# Mutating a nanobody against a divalent cation tolerance protein

## The starting design

The starting design is a nanobody that rests against a helical face of a divalent cation tolerance protein from Streptosporangiaceae. Nothing here is measured: structures are computed, and each verdict on binding reflects a predicted score for the interface.

Target: MTTYLQVQTAVKGYRNGTKLAWSITGARLAACVRIVGPVQSVRWEEGRVRQVEEWQLLIQTTAEAFPALEAHITANHPYDTPEIIATPIVTGSAGYLSWIGRKTKRIDTSS

Starting nanobody, numbered sequentially: EVKLVESGGGLVQPGGSLRLSCAASGRTSATDIYGWYRQTPGKQRDLVAGITREGNTFYGDSVKGRFTISRDNTKNTVYLQMNSLKPEDTAVYYCAAIIIDDDRYRVYIYWGQGTQVTVSS

Co-folded model of the target and the binder:
Amino acid sequence: MTTYLQVQTAVKGYRNGTKLAWSITGARLAACVRIVGPVQSVRWEEGRVRQVEEWQLLIQTTAEAFPALEAHITANHPYDTPEIIATPIVTGSAGYLSWIGRKTKRIDTSS
Amino acid sequence: EVKLVESGGGLVQPGGSLRLSCAASGRTSATDIYGWYRQTPGKQRDLVAGITREGNTFYGDSVKGRFTISRDNTKNTVYLQMNSLKPEDTAVYYCAAIIIDDDRYRVYIYWGQGTQVTVSS
């Protein structure tokens, strides 16, 4: 039984978002990375509420790939503490879900 | 426009090593990602390795730990060191340059002509 995830992260700069999307997909850590933006993020920074412009990545992947995907984002994201949040895909069309599985690598857990 | 010329391909026995080179010319300072891809007949090109302008690297699952991408900015050359080669690594290897346009939200990809790598006994 394959568990599918939509993982999200956000980053300042279209270039940064695009590079991350290409490296995620190229490493077969996801079947699809959708780049959405610009978006306005309102958040606390250093004791103040700030508004920043970001690009959001919506990443369609598997639960098996998530640990490697998280490590990849952490290593390649320009923020010290990037947003990395996974939401389960509870259902979808069978063909599309199967496609996500086929395009996402299986993770070798032996070490 | 970026022009890419690959070299270093050839025939090698399983377990052997090869080093591919990709000489880039033209708008090389604008390139955000250099990549190595490979293709077998009847299949799409698969990413093997990539390196960003900042030097961050990423690798396809099947080559991680065996292949190393690097570049020499003074020579505008990108390398792929391939160790512990296996028959399944047999493919045409292509260099790619990826330029991201922040103003138009577009990506431009430039490809080399390819170099053949054959791993067989």
């Amino acid at each position: 039984m394959t568990t599918y995830l939509q993982v999200q992260t956000a980053v300042k700069g279209y270039r940064n978002g695009t590079k991350l999307a290409w490296s995620i997909t190229g490493a077969r850590l996801a079947a699809c990375v959708r780049i959405v933006g610009p978006v306005q993020s309102v958040r606390w920074e250093e004791g103040r509420v700030r508004q920043v412009e970001e690009w959001q990545l919506l990443i369609q992947t598997t639960a098996e790939a998530f640990p490697a995907l998280e490590a990849h984002i952490t290593a390649n994201h320009p923020y010290d503490t990037p947003e990395i949040i996974a939401t389960p895909i509870v259902t979808g069309s069978a063909g599309y879900l199967s496609w996500i599985g086929r395009k996402t690598k299986r993770i070798d857990t032996s070490s | 426009e970026v022009k890419l010329v690959e070299s270093g391909g050839g025939l090698v026995q399983p377990g052997g090593s090869l080093r591919l080179s990709c000489a880039a010319s033209g708008r090389t300072s604008a390139t955000d990602i250099y990549g190595w891809y490979r293709q077998t007949p009847g299949k799409q090109r698969d990413l093997v390795a990539g390196i960003t302008r900042e030097g961050n690297t990423f690798y396809g699952d099947s080559v991680k730990g065996r292949f190393t991408i690097s570049r020499d900015n003074t020579k505008n050359t990108v390398y792929l060191q391939m160790n512990s080669l296996k028959p399944e690594d047999t493919a045409v290897y292509y260099c790619a340059a990826i330029i991201i346009d922040d103003d138009r939200y577009r990506v431009y990809i430039y490809w080399g002509q390819g170099t053949q790598v054959t791993v067989s006994s």

All three binding loops take part. In CDR1, D32 forms a salt bridge with target R15, and I33 lies against target K19. In CDR2, E54 pairs with that lysine and F58 meets target S23. CDR3 covers target Y14, R15, T18, K19, W22 and W55, while the framework reaches target G26 and K105.

Each candidate is built on the incumbent, the best design so far, and compared with it.

## T31V/D102E/D103E

Binder D102 forms a salt bridge with target R15 and hydrogen-bonds to its backbone, while T31 and D103 have no steady contact. The candidate is superior by the score and becomes the incumbent.

E102 lies along target G13, Y14 and R15, bonding to the backbone of the last two, though without the salt bridge. Glutamate's extra reach may help, but no mutation is isolated.

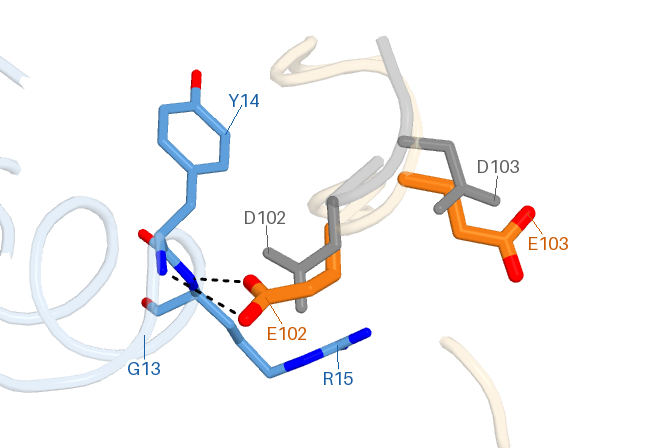
D102E and D103E with target G13, Y14 and R15, showing old side chains in gray, new ones in orange and target residues in blue. Dashes in these pictures mark polar contacts in a single prediction; some don't hold up in repeat predictions, and the text doesn't count them.

## D32E/I100E

Binder D32 pairs with target R15 and touches K19. Binder I100 nestles among target Y14, R15, T18 and K19, its backbone hydrogen-bonded to R15. This candidate is expected to be a much weaker binder.

No reliable pose emerges. Burying a charge in place of isoleucine is a plausible cost.

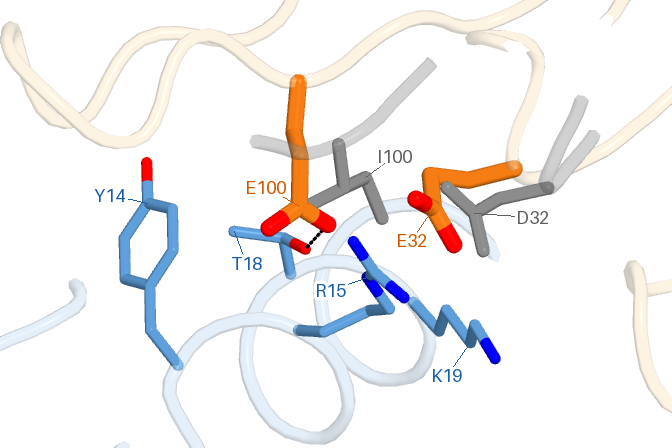
I100E and D32E with target Y14, R15, T18 and K19.

## S29D/F58Y

Binder F58 rests against target S23, G26 and A27, and S29 has no lasting contact. By the score the pair is superior, so both mutations carry forward.

Y58 keeps only the S23 contact, and D29 gains none. The contacts do not explain the improvement.

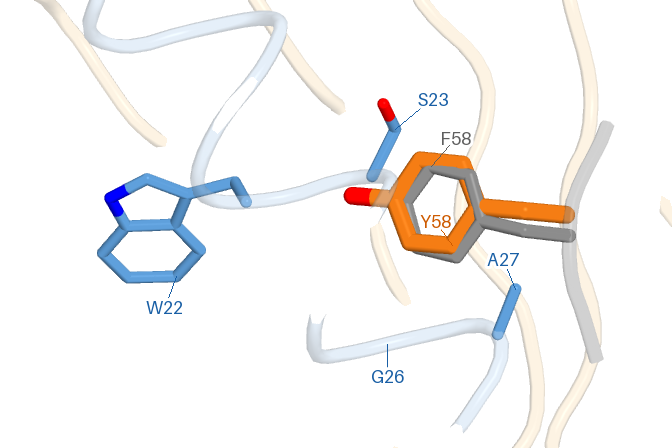
F58Y with target W22, S23, G26 and A27.

## D32W/I100N/V107W

Binder D32 pairs with target R15, I100 sits against target Y14, R15 and T18, and V107 meets target W22. The result is far inferior by the score.

The nanobody cannot be placed with confidence. Two tryptophans may crowd the interface, while asparagine offers less nonpolar surface than isoleucine.

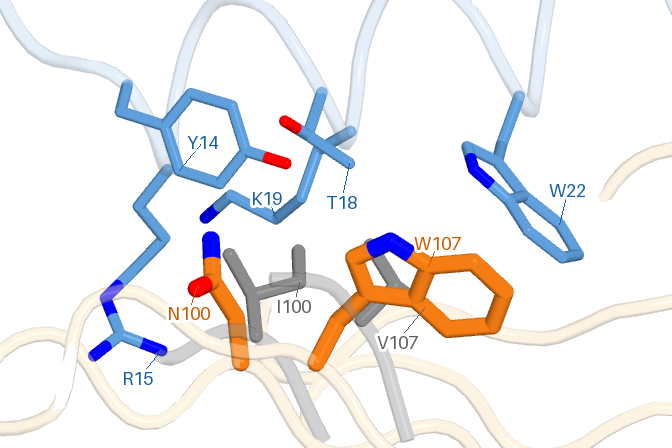
V107W and I100N, laid onto the incumbent's pose, with target Y14, R15, T18, K19 and W22.

## Y58M/I100W

Binder Y58 touches target S23, and I100 fills the space beside target Y14, R15 and T18. Much weaker binding is expected.

Again the pose is uncertain. Tryptophan is hydrophobic but may be too large for position 100, although Y58M could share the blame.

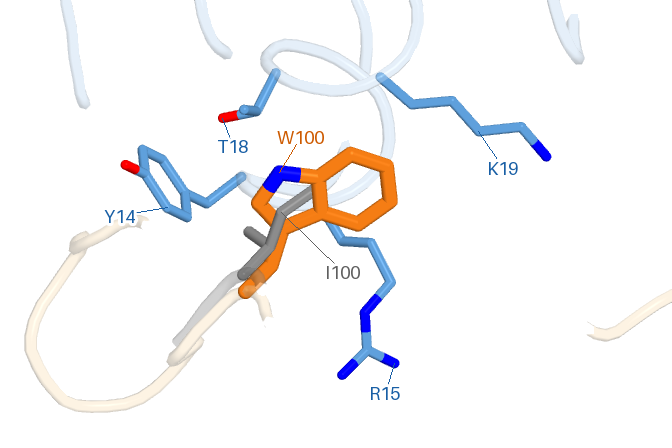
I100W with target Y14, R15, T18 and K19.

## D32Y/V107M

These mutations replace the binder's acid beside target R15 and its valine on target W22. The score rates the candidate far inferior.

With no dependable pose to inspect, the missing negative charge at position 32 is only a suspect.

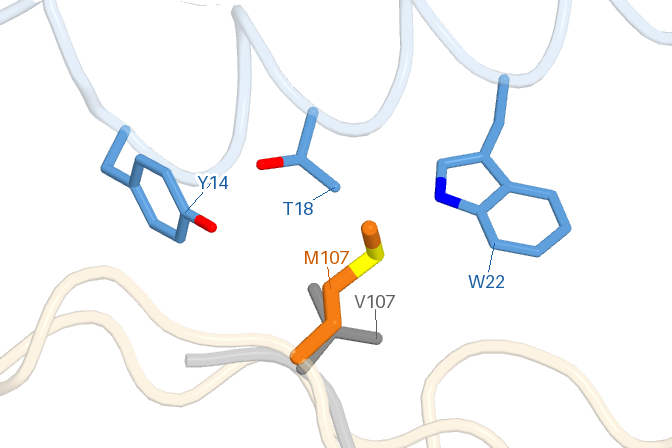
V107M with target Y14, T18 and W22.

## D32N/Y59L/R106K

Binder D32 pairs with target R15, Y59 grazes target G26 and A27, and R106 brushes target Y14. The prediction is for a much weaker binder.

All three replacements keep similar neighbors, but neutral N32 cannot form the salt bridge. Since asparagine nearly matches aspartate in shape, charge may be what matters, though the other mutations cloud the comparison.

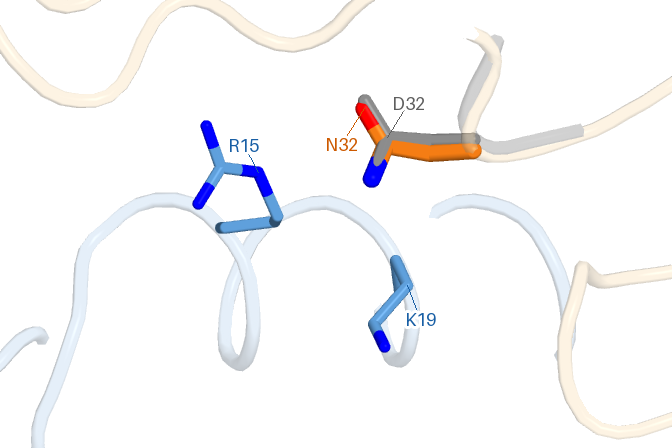
D32N with target R15 and K19.

## Y59M

Binder Y59 makes only glancing contact with target G26 and A27. Methionine here is inferior by the score.

M59 skims the same residues, so the contacts offer no explanation. Perhaps tyrosine supports the nanobody's own structure.

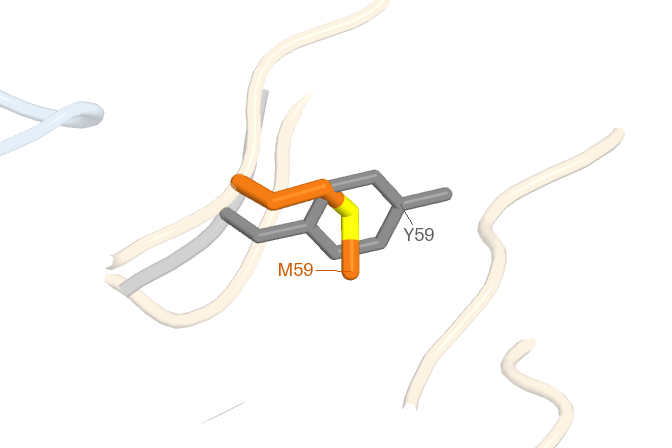
Y59M, with no target residue near enough to draw.

## I33L/Y58W

Binder I33 lies against target K19, and Y58 against target S23. The candidate is about level by the score, and the incumbent stays.

L33 adds a contact with target W22, and W58 adds one with target G26. A larger ring appears to fit in this pairing, but touching more of the target brings no predicted gain.

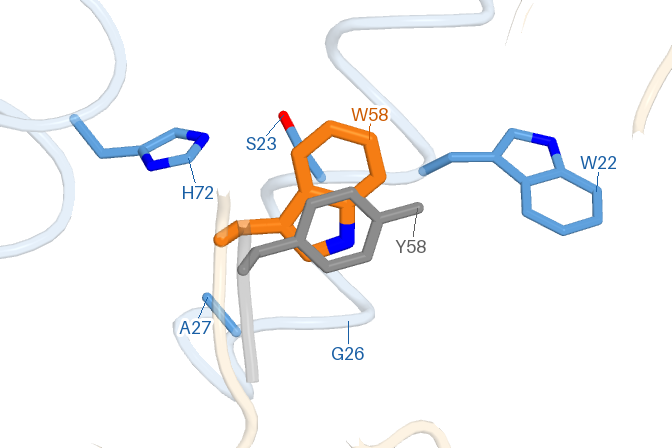
Y58W with target W22, S23, G26, A27 and H72.

## Y58F/Y105E

Binder Y58 meets target S23. Binder Y105 leans on target Y14 and W55, with a hydrogen bond from its backbone to Y14. This pair is expected to make a much weaker binder.

F58 touches target S23 and G26, and E105 retains the tyrosine's contacts. A carboxylate probably suits those aromatic neighbors poorly, though the lost hydroxyl at 58 may also count.

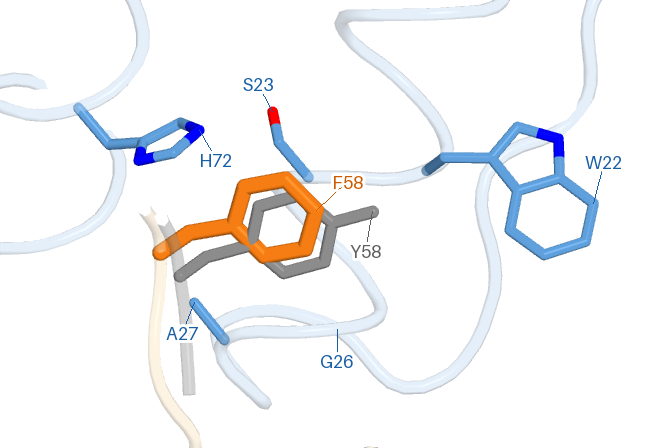
Y58F with target W22, S23, G26, A27 and H72.

## E102R/I109E

Binder E102 hydrogen-bonds to the backbone of target Y14 and R15, while I109 rests on target W22. The candidate comes out inferior by the score.

R102 loses those bonds and brings positive charge close to R15, and E109 sets an acid against the tryptophan. Either could hurt, despite a new salt bridge between binder D46 and target R28.

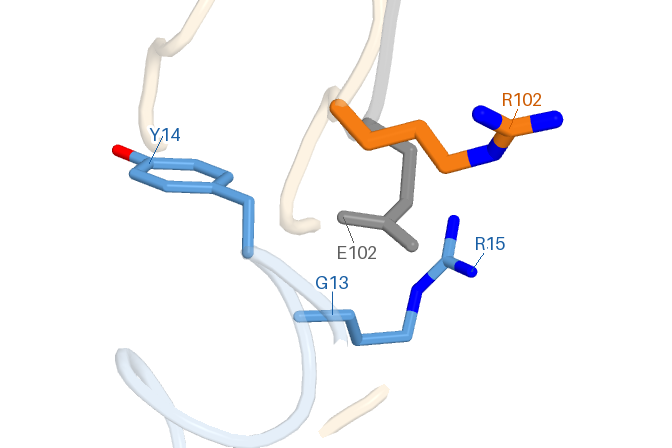
E102R with target G13, Y14 and R15.

## N56Y/Y58H

Binder N56 just reaches target N76, and Y58 sits on target S23. Weaker binding is predicted.

Y56 meets N76 more fully and H58 keeps S23, but binder E102 no longer rests against target Y14. The extra contact in CDR2 may come at the expense of CDR3's fit.

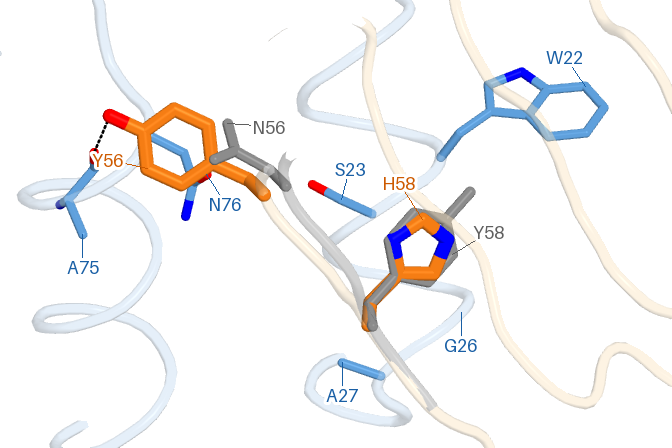
Y58H and N56Y with target W22, S23, G26, A27, A75 and N76.

## Y58F/R104S/Y105G

Binder Y58 touches target S23, R104 has no steady partner, and Y105 lies against target Y14 and W55. By the score, this combination is inferior.

G105 keeps the backbone hydrogen bond but has no side chain to lay against the rings. That loss may outweigh new contacts from binder D32 to target K19 and binder N56 to target N76.

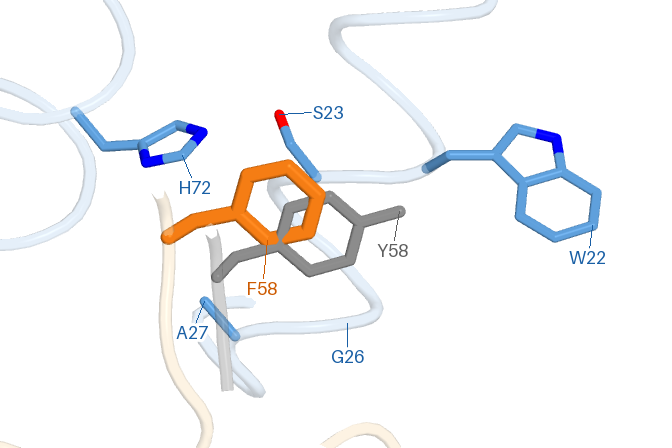
Y58F with target W22, S23, G26, A27 and H72.

## Y59F/Y105E/I109D

Binder Y59 skims target G26 and A27, Y105 meets target Y14 and W55, and I109 meets target W22. The candidate is expected to be a weaker binder.

F59 grazes only A27, E105 loses W55, and D109 stays on W22. Placing acids against aromatic surfaces is a likely cost.

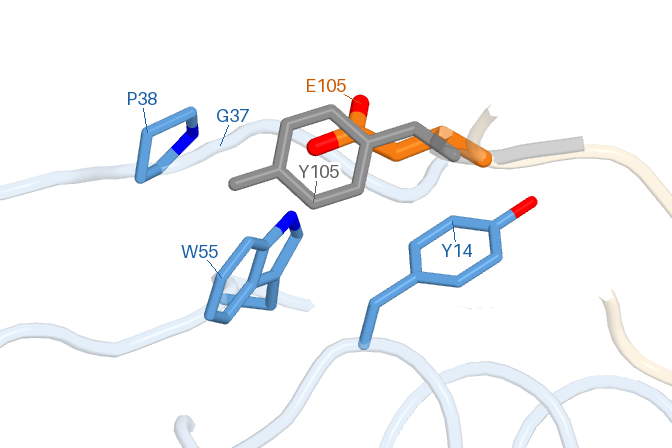
Y105E with target Y14, G37, P38 and W55.

## D32E/Y58L/Y105V

Binder D32 pairs with target R15, Y58 touches target S23, and Y105 engages target Y14 and W55. The outcome is far inferior by the score.

E32 bridges to both R15 and K19 of the target, yet L58 shifts to target T25 and G26, V105 loses the backbone hydrogen bond, and binder I33 leaves K19. The extra salt bridge apparently cannot offset a disturbed fit.

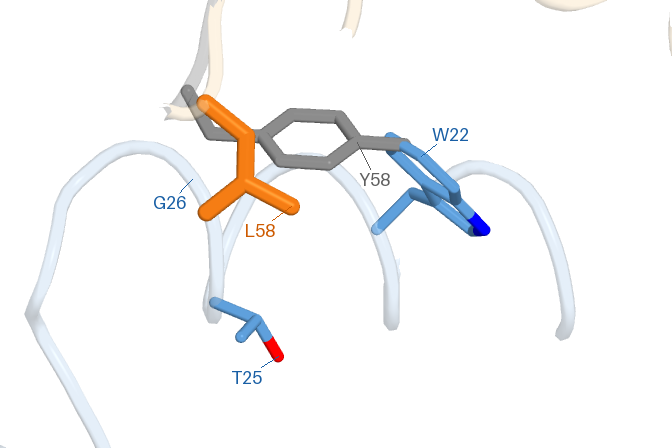
Y58L, with the old binder laid onto the new pose, beside target W22, T25 and G26.

## R53D

Binder R53 sits close to target R15, positive beside positive. With aspartate here, the nanobody is expected to be a stronger binder, and it becomes the incumbent.

D53 forms a salt bridge with target K19, which binder D32 now also touches. This lone mutation probably helps by trading repulsion for attraction.

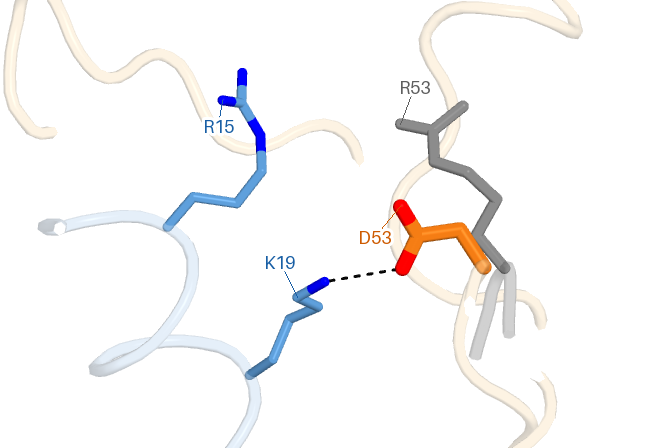
R53D with target R15 and K19.

## Y58S/E102Y

In the new incumbent, Y58 covers target S23 and G26. Binder E102 bonds to the backbone of target Y14 and R15 and forms a salt bridge with R15. The score places this candidate far below the incumbent.

No trustworthy pose results. Serine gives up a ring and tyrosine gives up a charge, and either might unsettle the interface.

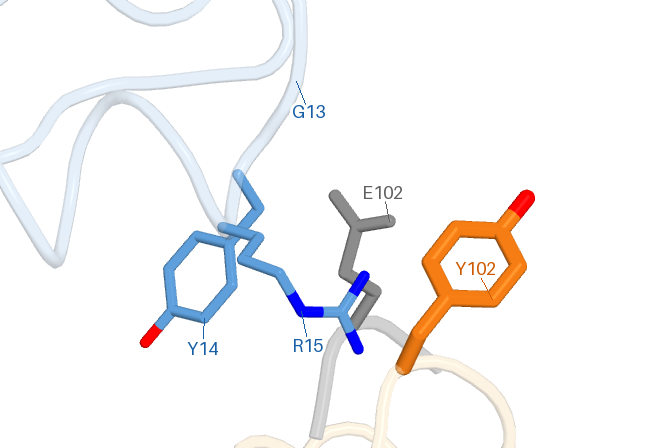
E102Y, laid onto the incumbent's pose, with target G13, Y14 and R15.

## D32I

Binder D32 touches target R15 and K19, forming a salt bridge with the arginine. Isoleucine is inferior by the score.

I32 adds contact with target T18, and binder D53 picks up a salt bridge to R15. However, binder I100 and E102 lose their hydrogen bonds to the target, suggesting that aspartate helps hold R15 where CDR3 can engage it.

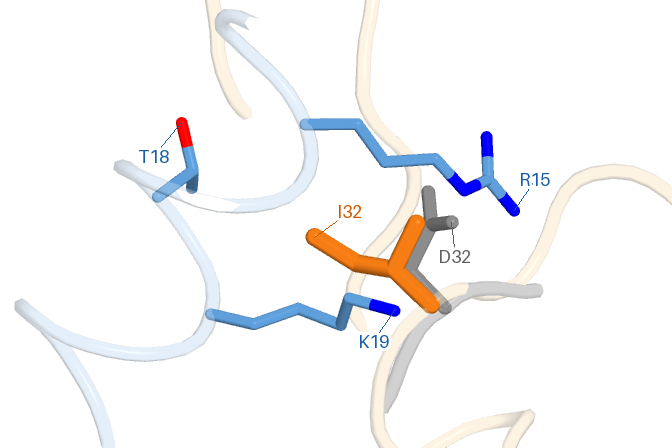
D32I with target R15, T18 and K19.

## S29D/T31V/R53D/F58Y/D102E/D103E together

The best design overall is the R53D candidate, which carries these six mutations. It is expected to be a much stronger binder than the start, though its predicted interface is only moderately confident.

Final nanobody: EVKLVESGGGLVQPGGSLRLSCAASGRTDAVDIYGWYRQTPGKQRDLVAGITDEGNTYYGDSVKGRFTISRDNTKNTVYLQMNSLKPEDTAVYYCAAIIIDEERYRVYIYWGQGTQVTVSS

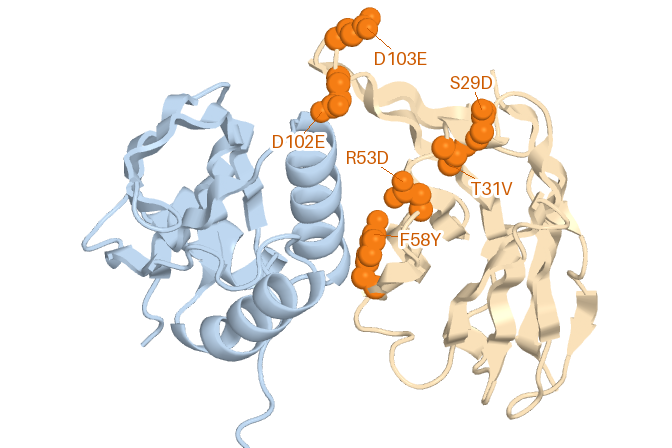
The whole final complex, with the target pale blue, the binder pale orange and side chains that differ from the start as orange spheres.

## What this target wants

The predictions favor acids around target R15 and K19: aspartate at binder positions 32 and 53, and glutamate at 102, alongside the untested E54. Single mutations support the first two, and every candidate that replaces D32 fares worse, even with glutamate.

They also favor nonpolar contact beside those charges. That means isoleucine at binder 100, tyrosine at 105 against target Y14 and W55, and aliphatic side chains at 98, 107 and 109 around target W22. Tyrosine suits binder 58, where tryptophan also seems tolerated. These preferences are less certain, since they rest on contacts and combined mutations.

The predictions argue against positive charge near target R15, acids on the target's aromatic patches, bulky or polar replacements for binder I100, and changing binder Y59 merely because its contact is light.